# Editing a minibinder against MoaE

The target is the molybdenum cofactor biosynthesis protein MoaE from a Vulcanimicrobiota bacterium, and the binder is a 65-residue miniprotein. All structures and binding effects described here are computed, and none has been measured.

Target sequence: MNSVLELVDIVYEPIDPGRLEATRRPCDGAAVTFFGRVRGYADDARSIAALSYESYEPMARAELGAIAREARERYGDVNVAIVHRVGDVLPGEISVGIVVSAAHRAAAFDACRYAIEEVKRRAPIWKKERYADGASAWKENSAP

Starting binder: MKFKEHTLEELEEIAKELNKLIRIPGDPFTDEMIKRFLKFHGVNPDEIVIKYGYEDGKRKVILEV

Folding the sequences together gives this model.
Amino acid sequence: MNSVLELVDIVYEPIDPGRLEATRRPCDGAAVTFFGRVRGYADDARSIAALSYESYEPMARAELGAIAREARERYGDVNVAIVHRVGDVLPGEISVGIVVSAAHRAAAFDACRYAIEEVKRRAPIWKKERYADGASAWKENSAP
Amino acid sequence: MKFKEHTLEELEEIAKELNKLIRIPGDPFTDEMIKRFLKFHGVNPDEIVIKYGYEDGKRKVILEV
Repeated sequence: MNSVLELVDIVYEPIDPGRLEATRRPCDGAAVTFFGRVRGYADDARSIAALSYESYEPMARAELGAIAREARERYGDVNVAIVHRVGDVLPGEISVGIVVSAAHRAAAFDACRYAIEEVKRRAPIWKKERYADGASAWKENSAP
Repeated sequence: MKFKEHTLEELEEIAKELNKLIRIPGDPFTDEMIKRFLKFHGVNPDEIVIKYGYEDGKRKVILEV
């Protein structure tokens, strides 16, 4: 059986956390999970009706794959799964899921932090917040 | 990353695709992401000139050899 399970994907359906966790290997004693979820309220307290995610998917897949490989190069024997949802994502739903598994926790944490920061910095995935009052706004990918 | 030769017509098509991705003023499609987009299409950003302008209230990118 392969000792490295890479999962990178762009999906239109709800993200299944089990799909991400299934990439964990028997040798992995630690896993770190990051879920980005759509908030119910924006920073200015407006009620969010949905986030509409768009992507340039061929490049997005390539960038997610590169990020996963870079994490393994930097932090050793880690397994990295990254799935981003596109389309309309409702409050409470997962927009991006990352699971990093490794023998020990330090590498798992470091690789997970690296993965999410690089996704936000360089993946061609962007979002438009739609508010309950009918207004909308595009949001920056790199905003904290 | 492997770079390819492109005709001017091919560069114009790549620029047209890039400009579809730039939707509003202040679009977070940064200079770094533009360079990554070009590299994804096999264009060496060090061998072209990237120029910026506006059209219909939207940021526009022009690629020149």

The binder meets the target with two helices and the loop between them. On the first helix, Glu17 and Leu21 rest against target Tyr56, and Arg23 pairs with target Glu54. In the loop, Ile24 lies against target Trp138 and Phe29 against target Trp126.

On the second helix, Glu32 and Arg36 form salt bridges to target Arg121 and Glu63, respectively, and Met33 touches target Arg122 and Pro124. Binder Phe37 and Phe40 cover target Tyr56 and Met59, while binder His41 hydrogen-bonds to that tyrosine.

Each variant is made from the baseline, meaning the best design so far, and is compared with it.

## Variant 1: positions 28 and 40

The edits are proline 28 to arginine and phenylalanine 40 to methionine. Pro28 only grazes target Glu140, whereas Phe40 covers a largely nonpolar patch of target Tyr56, Pro58, Met59 and Ala62.

The predicted effect is negative, and the variant cannot be placed reliably on the target. A flexible methionine may cover the patch less well than a ring, but either edit could be responsible.

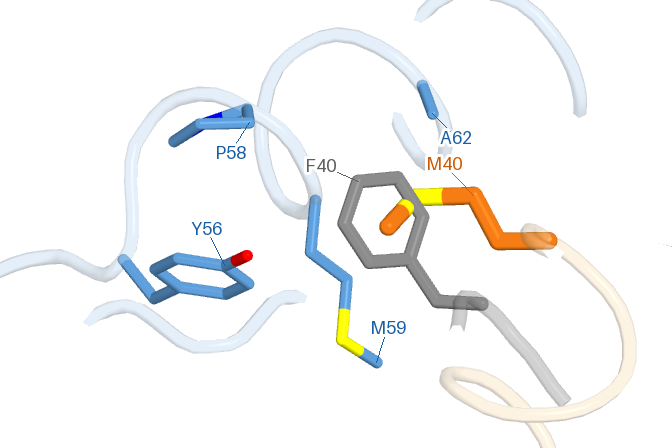
Phenylalanine 40 (gray, old) to methionine (orange, new), with target Tyr56, Pro58, Met59 and Ala62 in blue. Throughout, dashed lines are the polar contacts of just the one model drawn; the description keeps to bonds found in a majority of the models.

## Variant 2: positions 23, 36 and 40

This variant changes arginine 23 to glutamine, arginine 36 to glycine and phenylalanine 40 to leucine. The arginines pair with target Glu54 and Glu63, respectively, and Phe40 occupies the nonpolar patch.

It is predicted to bind far worse, with no dependable pose. Glycine removes a salt-bridging side chain and tends to destabilize helices, which may compound the loss of the ring.

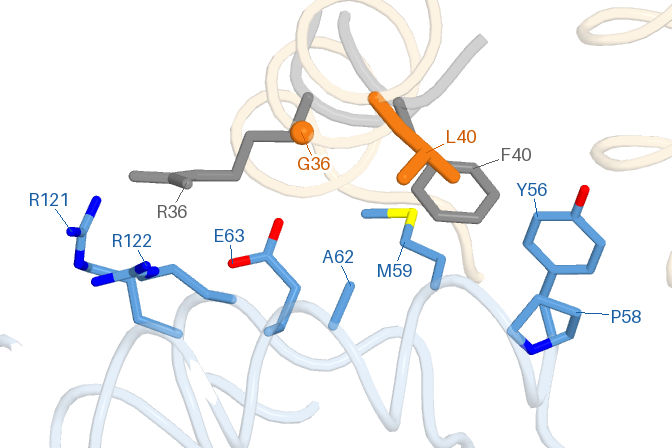
Phenylalanine 40 to leucine and arginine 36 to glycine, with target Tyr56, Pro58, Met59, Ala62, Glu63, Arg121 and Arg122.

## Variant 3: positions 23, 32 and 40

Arginine 23 to isoleucine and glutamate 32 to valine replace the partners of target Glu54 and Arg121. Phenylalanine 40 to arginine changes the residue over the nonpolar patch.

Together they are expected to hurt greatly. The binder's placement becomes uncertain, plausibly because a charge is costly to bury against a nonpolar surface.

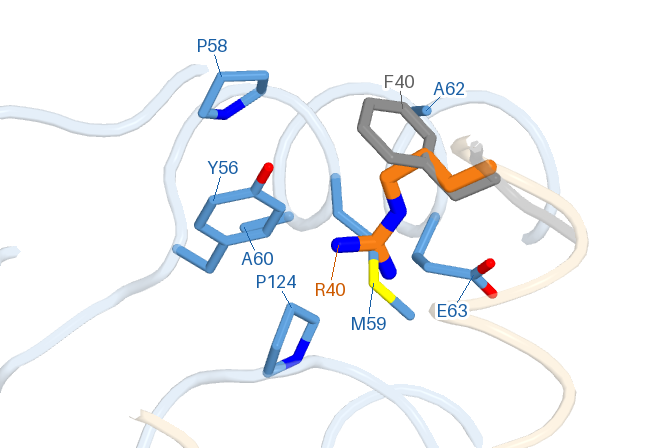
Phenylalanine 40 to arginine, overlaid on the baseline pose near target Tyr56, Pro58, Met59 and Ala62.

## Variant 4: positions 21, 23 and 36

The edits are leucine 21 to valine, arginine 23 to leucine and arginine 36 to tryptophan. Leu21 touches target Tyr56 and Trp126, and the arginines pair with target Glu54 and Glu63.

The combination is predicted to diminish binding sharply, and no trustworthy pose emerges. A bulky, neutral tryptophan may suit the charged surroundings of position 36 poorly, and valine is a weaker helix former than leucine.

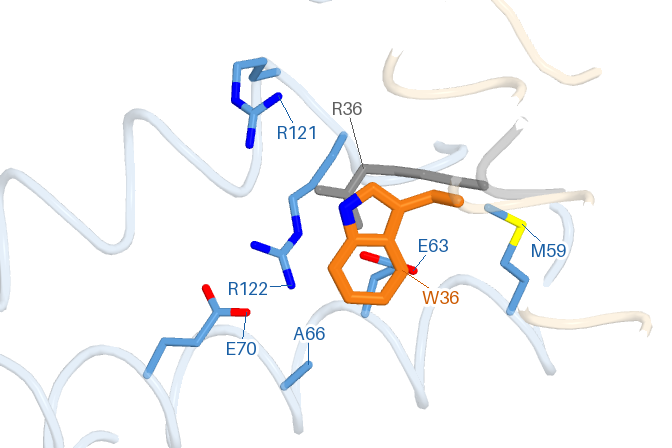
Arginine 36 to tryptophan, overlaid on the baseline pose near target Met59, Glu63, Arg121 and Arg122.

## Variant 5: positions 23 and 40

Arginine 23 to asparagine shortens the partner of target Glu54. Phenylalanine 40 to tyrosine adds a hydroxyl to the ring on the nonpolar patch.

This variant is predicted to bind worse. Tyr40 keeps the same neighbors, but Asn23 has no lasting contact. Binder Leu21 leaves target Trp126, while binder Asp27 gains hydrogen bonds to target Asn141. The cost could lie in the added hydroxyl or in the change at position 23.

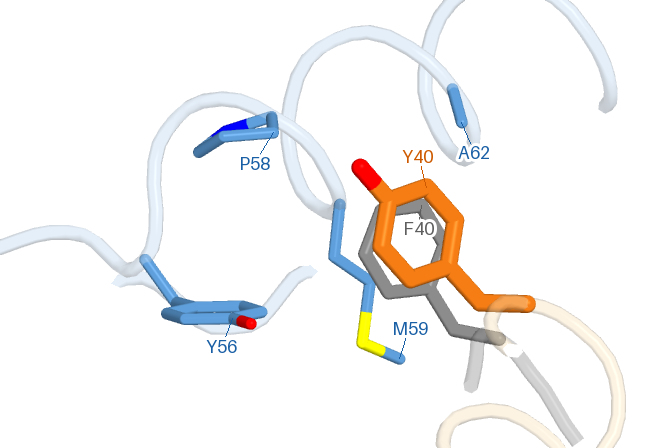
Phenylalanine 40 to tyrosine, with target Tyr56, Pro58, Met59 and Ala62.

## Variant 6: positions 21, 24 and 28

The edits are leucine 21 to methionine, isoleucine 24 to asparagine and proline 28 to methionine. Leu21 meets target Tyr56 and Trp126, Ile24 meets target Trp138, and Pro28 brushes target Glu140.

Predicted binding is essentially unchanged, so the starting design remains the baseline. Met21 keeps both partners, Asn24 adds a hydrogen bond from its backbone to target Trp138, and Met28 lies along target Trp138, Lys139 and Glu140. Extra contacts evidently need not improve a prediction.

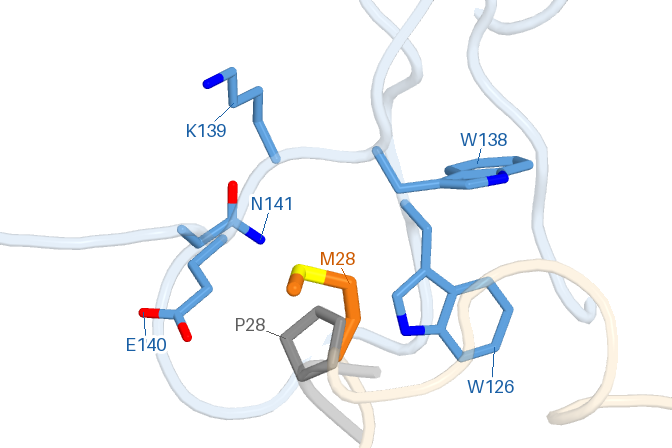
Proline 28 to methionine, with target Trp126, Trp138, Lys139, Glu140 and Asn141.

## Variant 7: positions 29 and 36

This variant changes phenylalanine 29 to tyrosine and arginine 36 to methionine. Phe29 rests on target Trp126. Arg36 pairs with target Glu63 but also sits near the like charges of target Arg121 and Arg122.

The pair is expected to hurt, and the pose is unresolved. The salt bridge may be worth more than relief from repulsion, or the new hydroxyl may fit poorly.

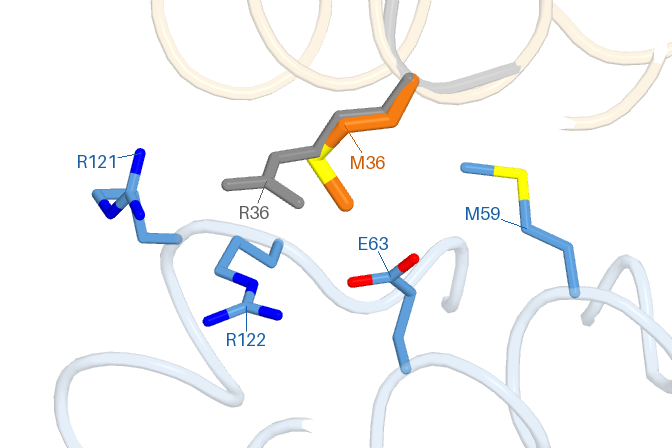
Arginine 36 to methionine, with target Met59, Glu63, Arg121 and Arg122.

## Variant 8: positions 28, 29 and 40

The edits are proline 28 to arginine, phenylalanine 29 to isoleucine and phenylalanine 40 to leucine. Pro28 skims target Glu140, and the two rings cover target Trp126 and the nonpolar patch.

The predicted effect is strongly negative, with no reliable placement. Smaller, branched side chains probably cannot reproduce the broad contact of the rings, although Arg28 may also contribute.

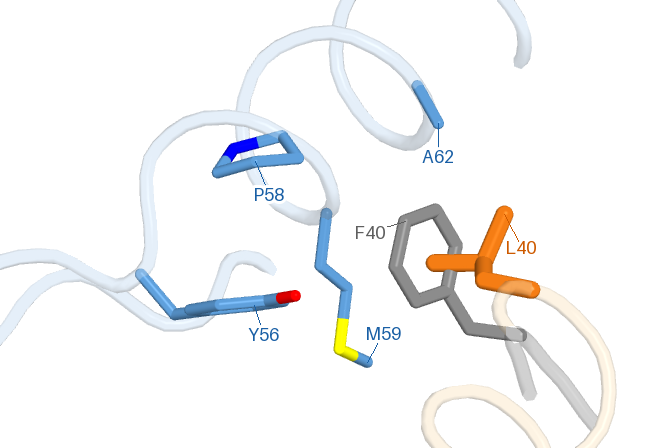
Phenylalanine 40 to leucine, with target Tyr56, Pro58, Met59 and Ala62.

## Variant 9: positions 26, 32 and 40

Here the edits are glycine 26 to aspartate, glutamate 32 to glutamine and phenylalanine 40 to isoleucine. Gly26 just reaches target Glu140, Glu32 pairs with target Arg121, and Phe40 sits on the patch.

The variant is predicted to bind much worse, and its pose is uncertain. Losing the ring is again a likely factor, and Asp26 might be repelled by target Glu140.

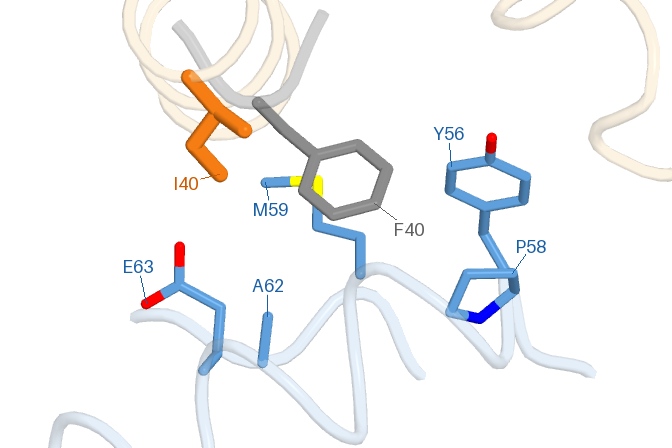
Phenylalanine 40 to isoleucine, with target Tyr56, Pro58, Met59, Ala62 and Glu63.

## Variant 10: positions 12 and 27

The edits are glutamate 12 to aspartate and aspartate 27 to glycine. Neither old residue touches the target consistently.

The predicted effect is positive, and both edits enter the baseline. Asp12 makes no lasting contact, Gly27 lightly touches target Trp126, and binder Arg36 is no longer close to target Arg121. Glycine may let the loop settle differently and ease that repulsion, but its effect is not isolated.

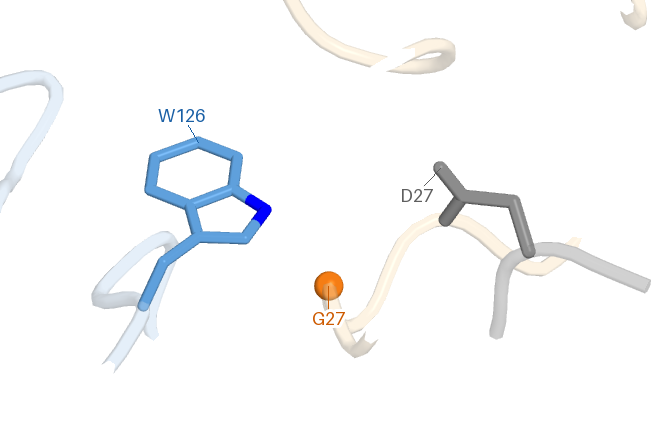
Aspartate 27 to glycine near target Trp126, with the old binder overlaid on the new pose.

## Variant 11: positions 17 and 40

This variant changes glutamate 17 to aspartate and phenylalanine 40 to tyrosine. Both old residues lie against target Tyr56.

The edits are predicted to diminish binding. Asp17 scarcely reaches target Tyr56, while Tyr40 still covers the patch. As in variant 5, the hydroxyl may be unwelcome, but the accompanying edit offers another explanation.

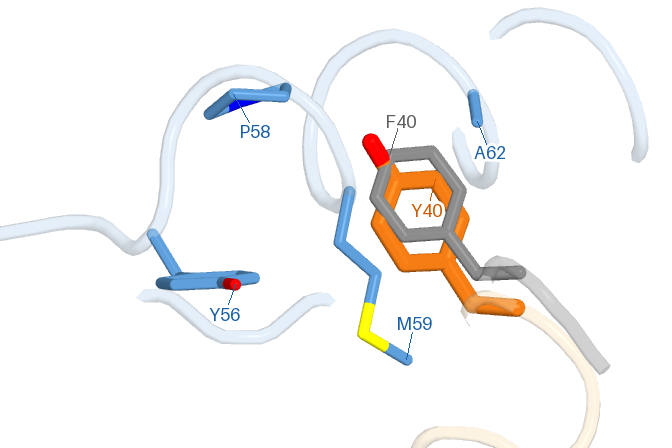
Phenylalanine 40 to tyrosine, beside target Tyr56, Pro58, Met59 and Ala62.

## Variant 12: positions 23, 28 and 32

The edits are arginine 23 to alanine, proline 28 to glutamine and glutamate 32 to valine. In the current baseline, Arg23 has no stable partner, Pro28 rests on target Trp126, and Glu32 pairs with target Arg121.

The set is predicted to boost binding and is carried forward. Ala23 stays out of contact, while Gln28 keeps target Trp126 and hydrogen-bonds to the backbone of target Lys139. Val32 lies against target Arg121 and Arg122, so the new contacts may outweigh the lost salt bridge. Val32 also appears in variant 3, which suggests that the other edits cause the loss there.

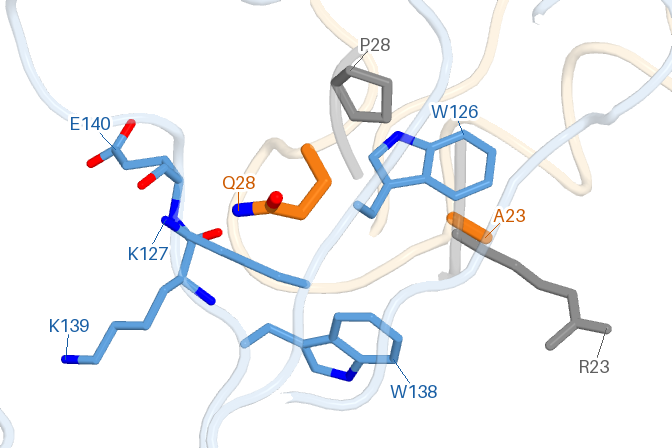
Proline 28 to glutamine and arginine 23 to alanine, with target Trp126, Trp138, Lys139 and Glu140 and the old binder overlaid on the new pose.

## Variant 13: positions 21, 32 and 40

This variant changes leucine 21 to valine, valine 32 to leucine and phenylalanine 40 to valine. Leu21 touches target Tyr56, Val32 touches target Arg121 and Arg122, and Phe40 spans the patch.

These edits are expected to hurt severely. Val21 and Leu32 retain their partners, but Val40 only grazes target Ala62, and binder Arg36 no longer rests on target Arg122. The uncovered patch is the likeliest cause.

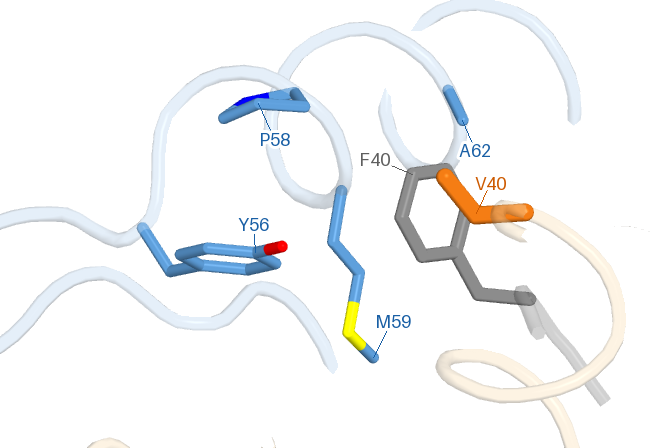
Phenylalanine 40 to valine, with target Tyr56, Pro58, Met59 and Ala62.

## Variant 14: positions 29 and 37

The edits are phenylalanine 29 to valine and phenylalanine 37 to arginine. Phe29 contacts target Trp126, and Phe37 contacts target Tyr56 and Met59.

The predicted effect is negative. Val29 loses contact, Arg37 keeps only target Met59, and the binder shifts, drawing its Phe40 off target Tyr56 and Pro58. The two replaced rings may help hold the binder in position.

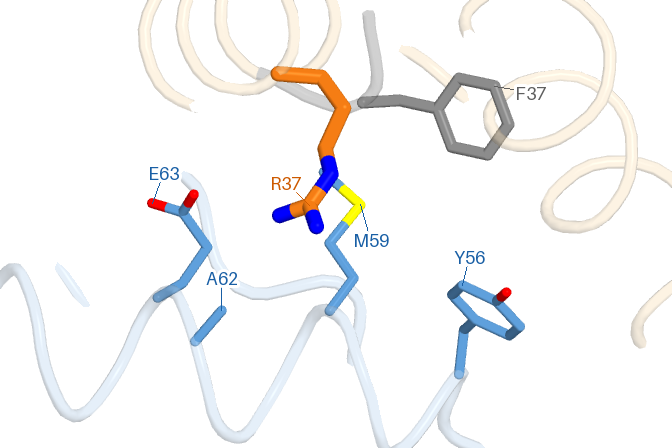
Phenylalanine 37 to arginine, with target Tyr56, Met59, Ala62 and Glu63.

## Variant 15: positions 1 and 24

Methionine 1 to leucine alters a residue with no regular target contact. Isoleucine 24 to valine trims one that now rests on target Trp126.

The predicted effect is about neutral, and the baseline stands. Leu1 remains free, and Val24 touches target Trp126 and Trp138. These conservative edits appear to be tolerated.

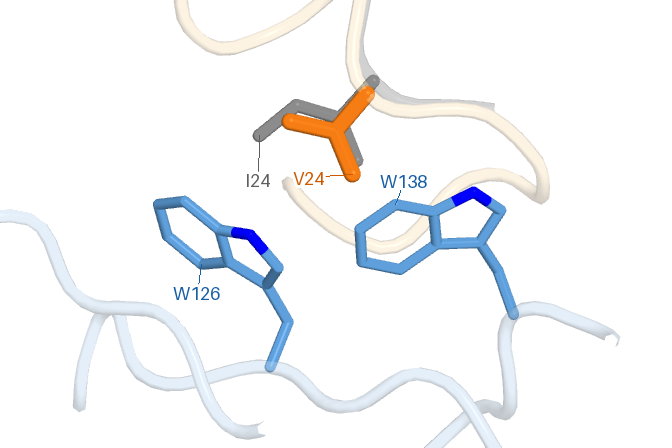
Isoleucine 24 to valine, with target Trp126 and Trp138.

## Variant 16: positions 8, 24 and 65

The edits are leucine 8 to glutamine, isoleucine 24 to glutamine and valine 65 to alanine. Only Ile24 has a consistent contact, with target Trp126.

The combination is expected to help and becomes the baseline. None of the new residues holds a target contact. Binder Met33 gains target Pro124 and Trp126, while binder Pro25 leaves target Trp138, and binder Gln28 loses its packing and its hydrogen bond to target Lys139. These mixed changes do not clearly explain the gain.

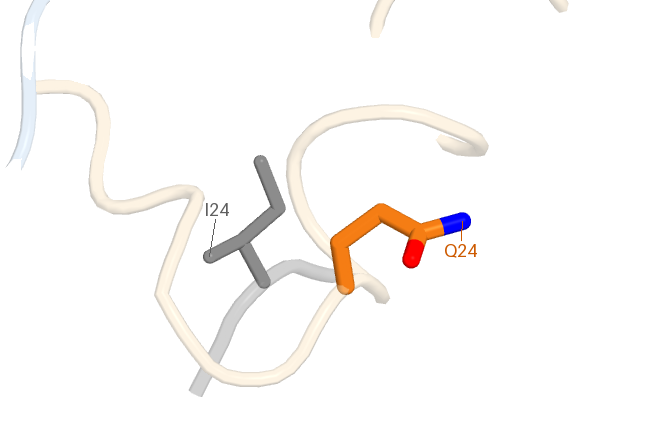
Isoleucine 24 to glutamine, with the old binder overlaid on the new pose and no target residue near enough to draw.

## The resulting design

Variant 16 is the best overall and is predicted to bind far better than the starting design. It combines the edits of variants 10, 12 and 16, and its interface is modelled with confidence.

Final binder: MKFKEHTQEELDEIAKELNKLIAQPGGQFTDVMIKRFLKFHGVNPDEIVIKYGYEDGKRKVILEA

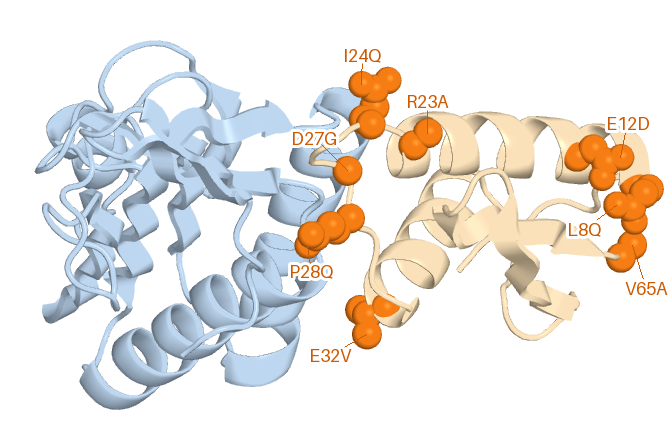
The final complex, with the target pale blue, the binder pale orange and side chains that differ from the start as orange spheres.

## What this target wants from a binder

The predictions favor an aromatic core: binder Phe40 over target Tyr56, Pro58, Met59 and Ala62, binder Phe37 against target Tyr56 and Met59, and binder Phe29 on target Trp126. Every variant replacing one of these rings is predicted to bind worse, although none changes a ring alone. Longer nonpolar side chains flank them, with binder Leu21 on target Tyr56 and binder Met33 on target Arg122, Pro124 and Trp126.

At the charged edge, the predictions favor binder Arg36 paired with target Glu63 and accept binder Val32 against target Arg121. The binder's loop is more permissive. Its favored form has Gln24, Gly27 and Gln28, the last of which, in the final model, makes a backbone hydrogen bond to target Trp126 and touches target Glu140.

The predictions argue against smaller, charged or hydroxyl-bearing replacements for the phenylalanines, against removing Arg36 and, less certainly, against valine at binder position 21.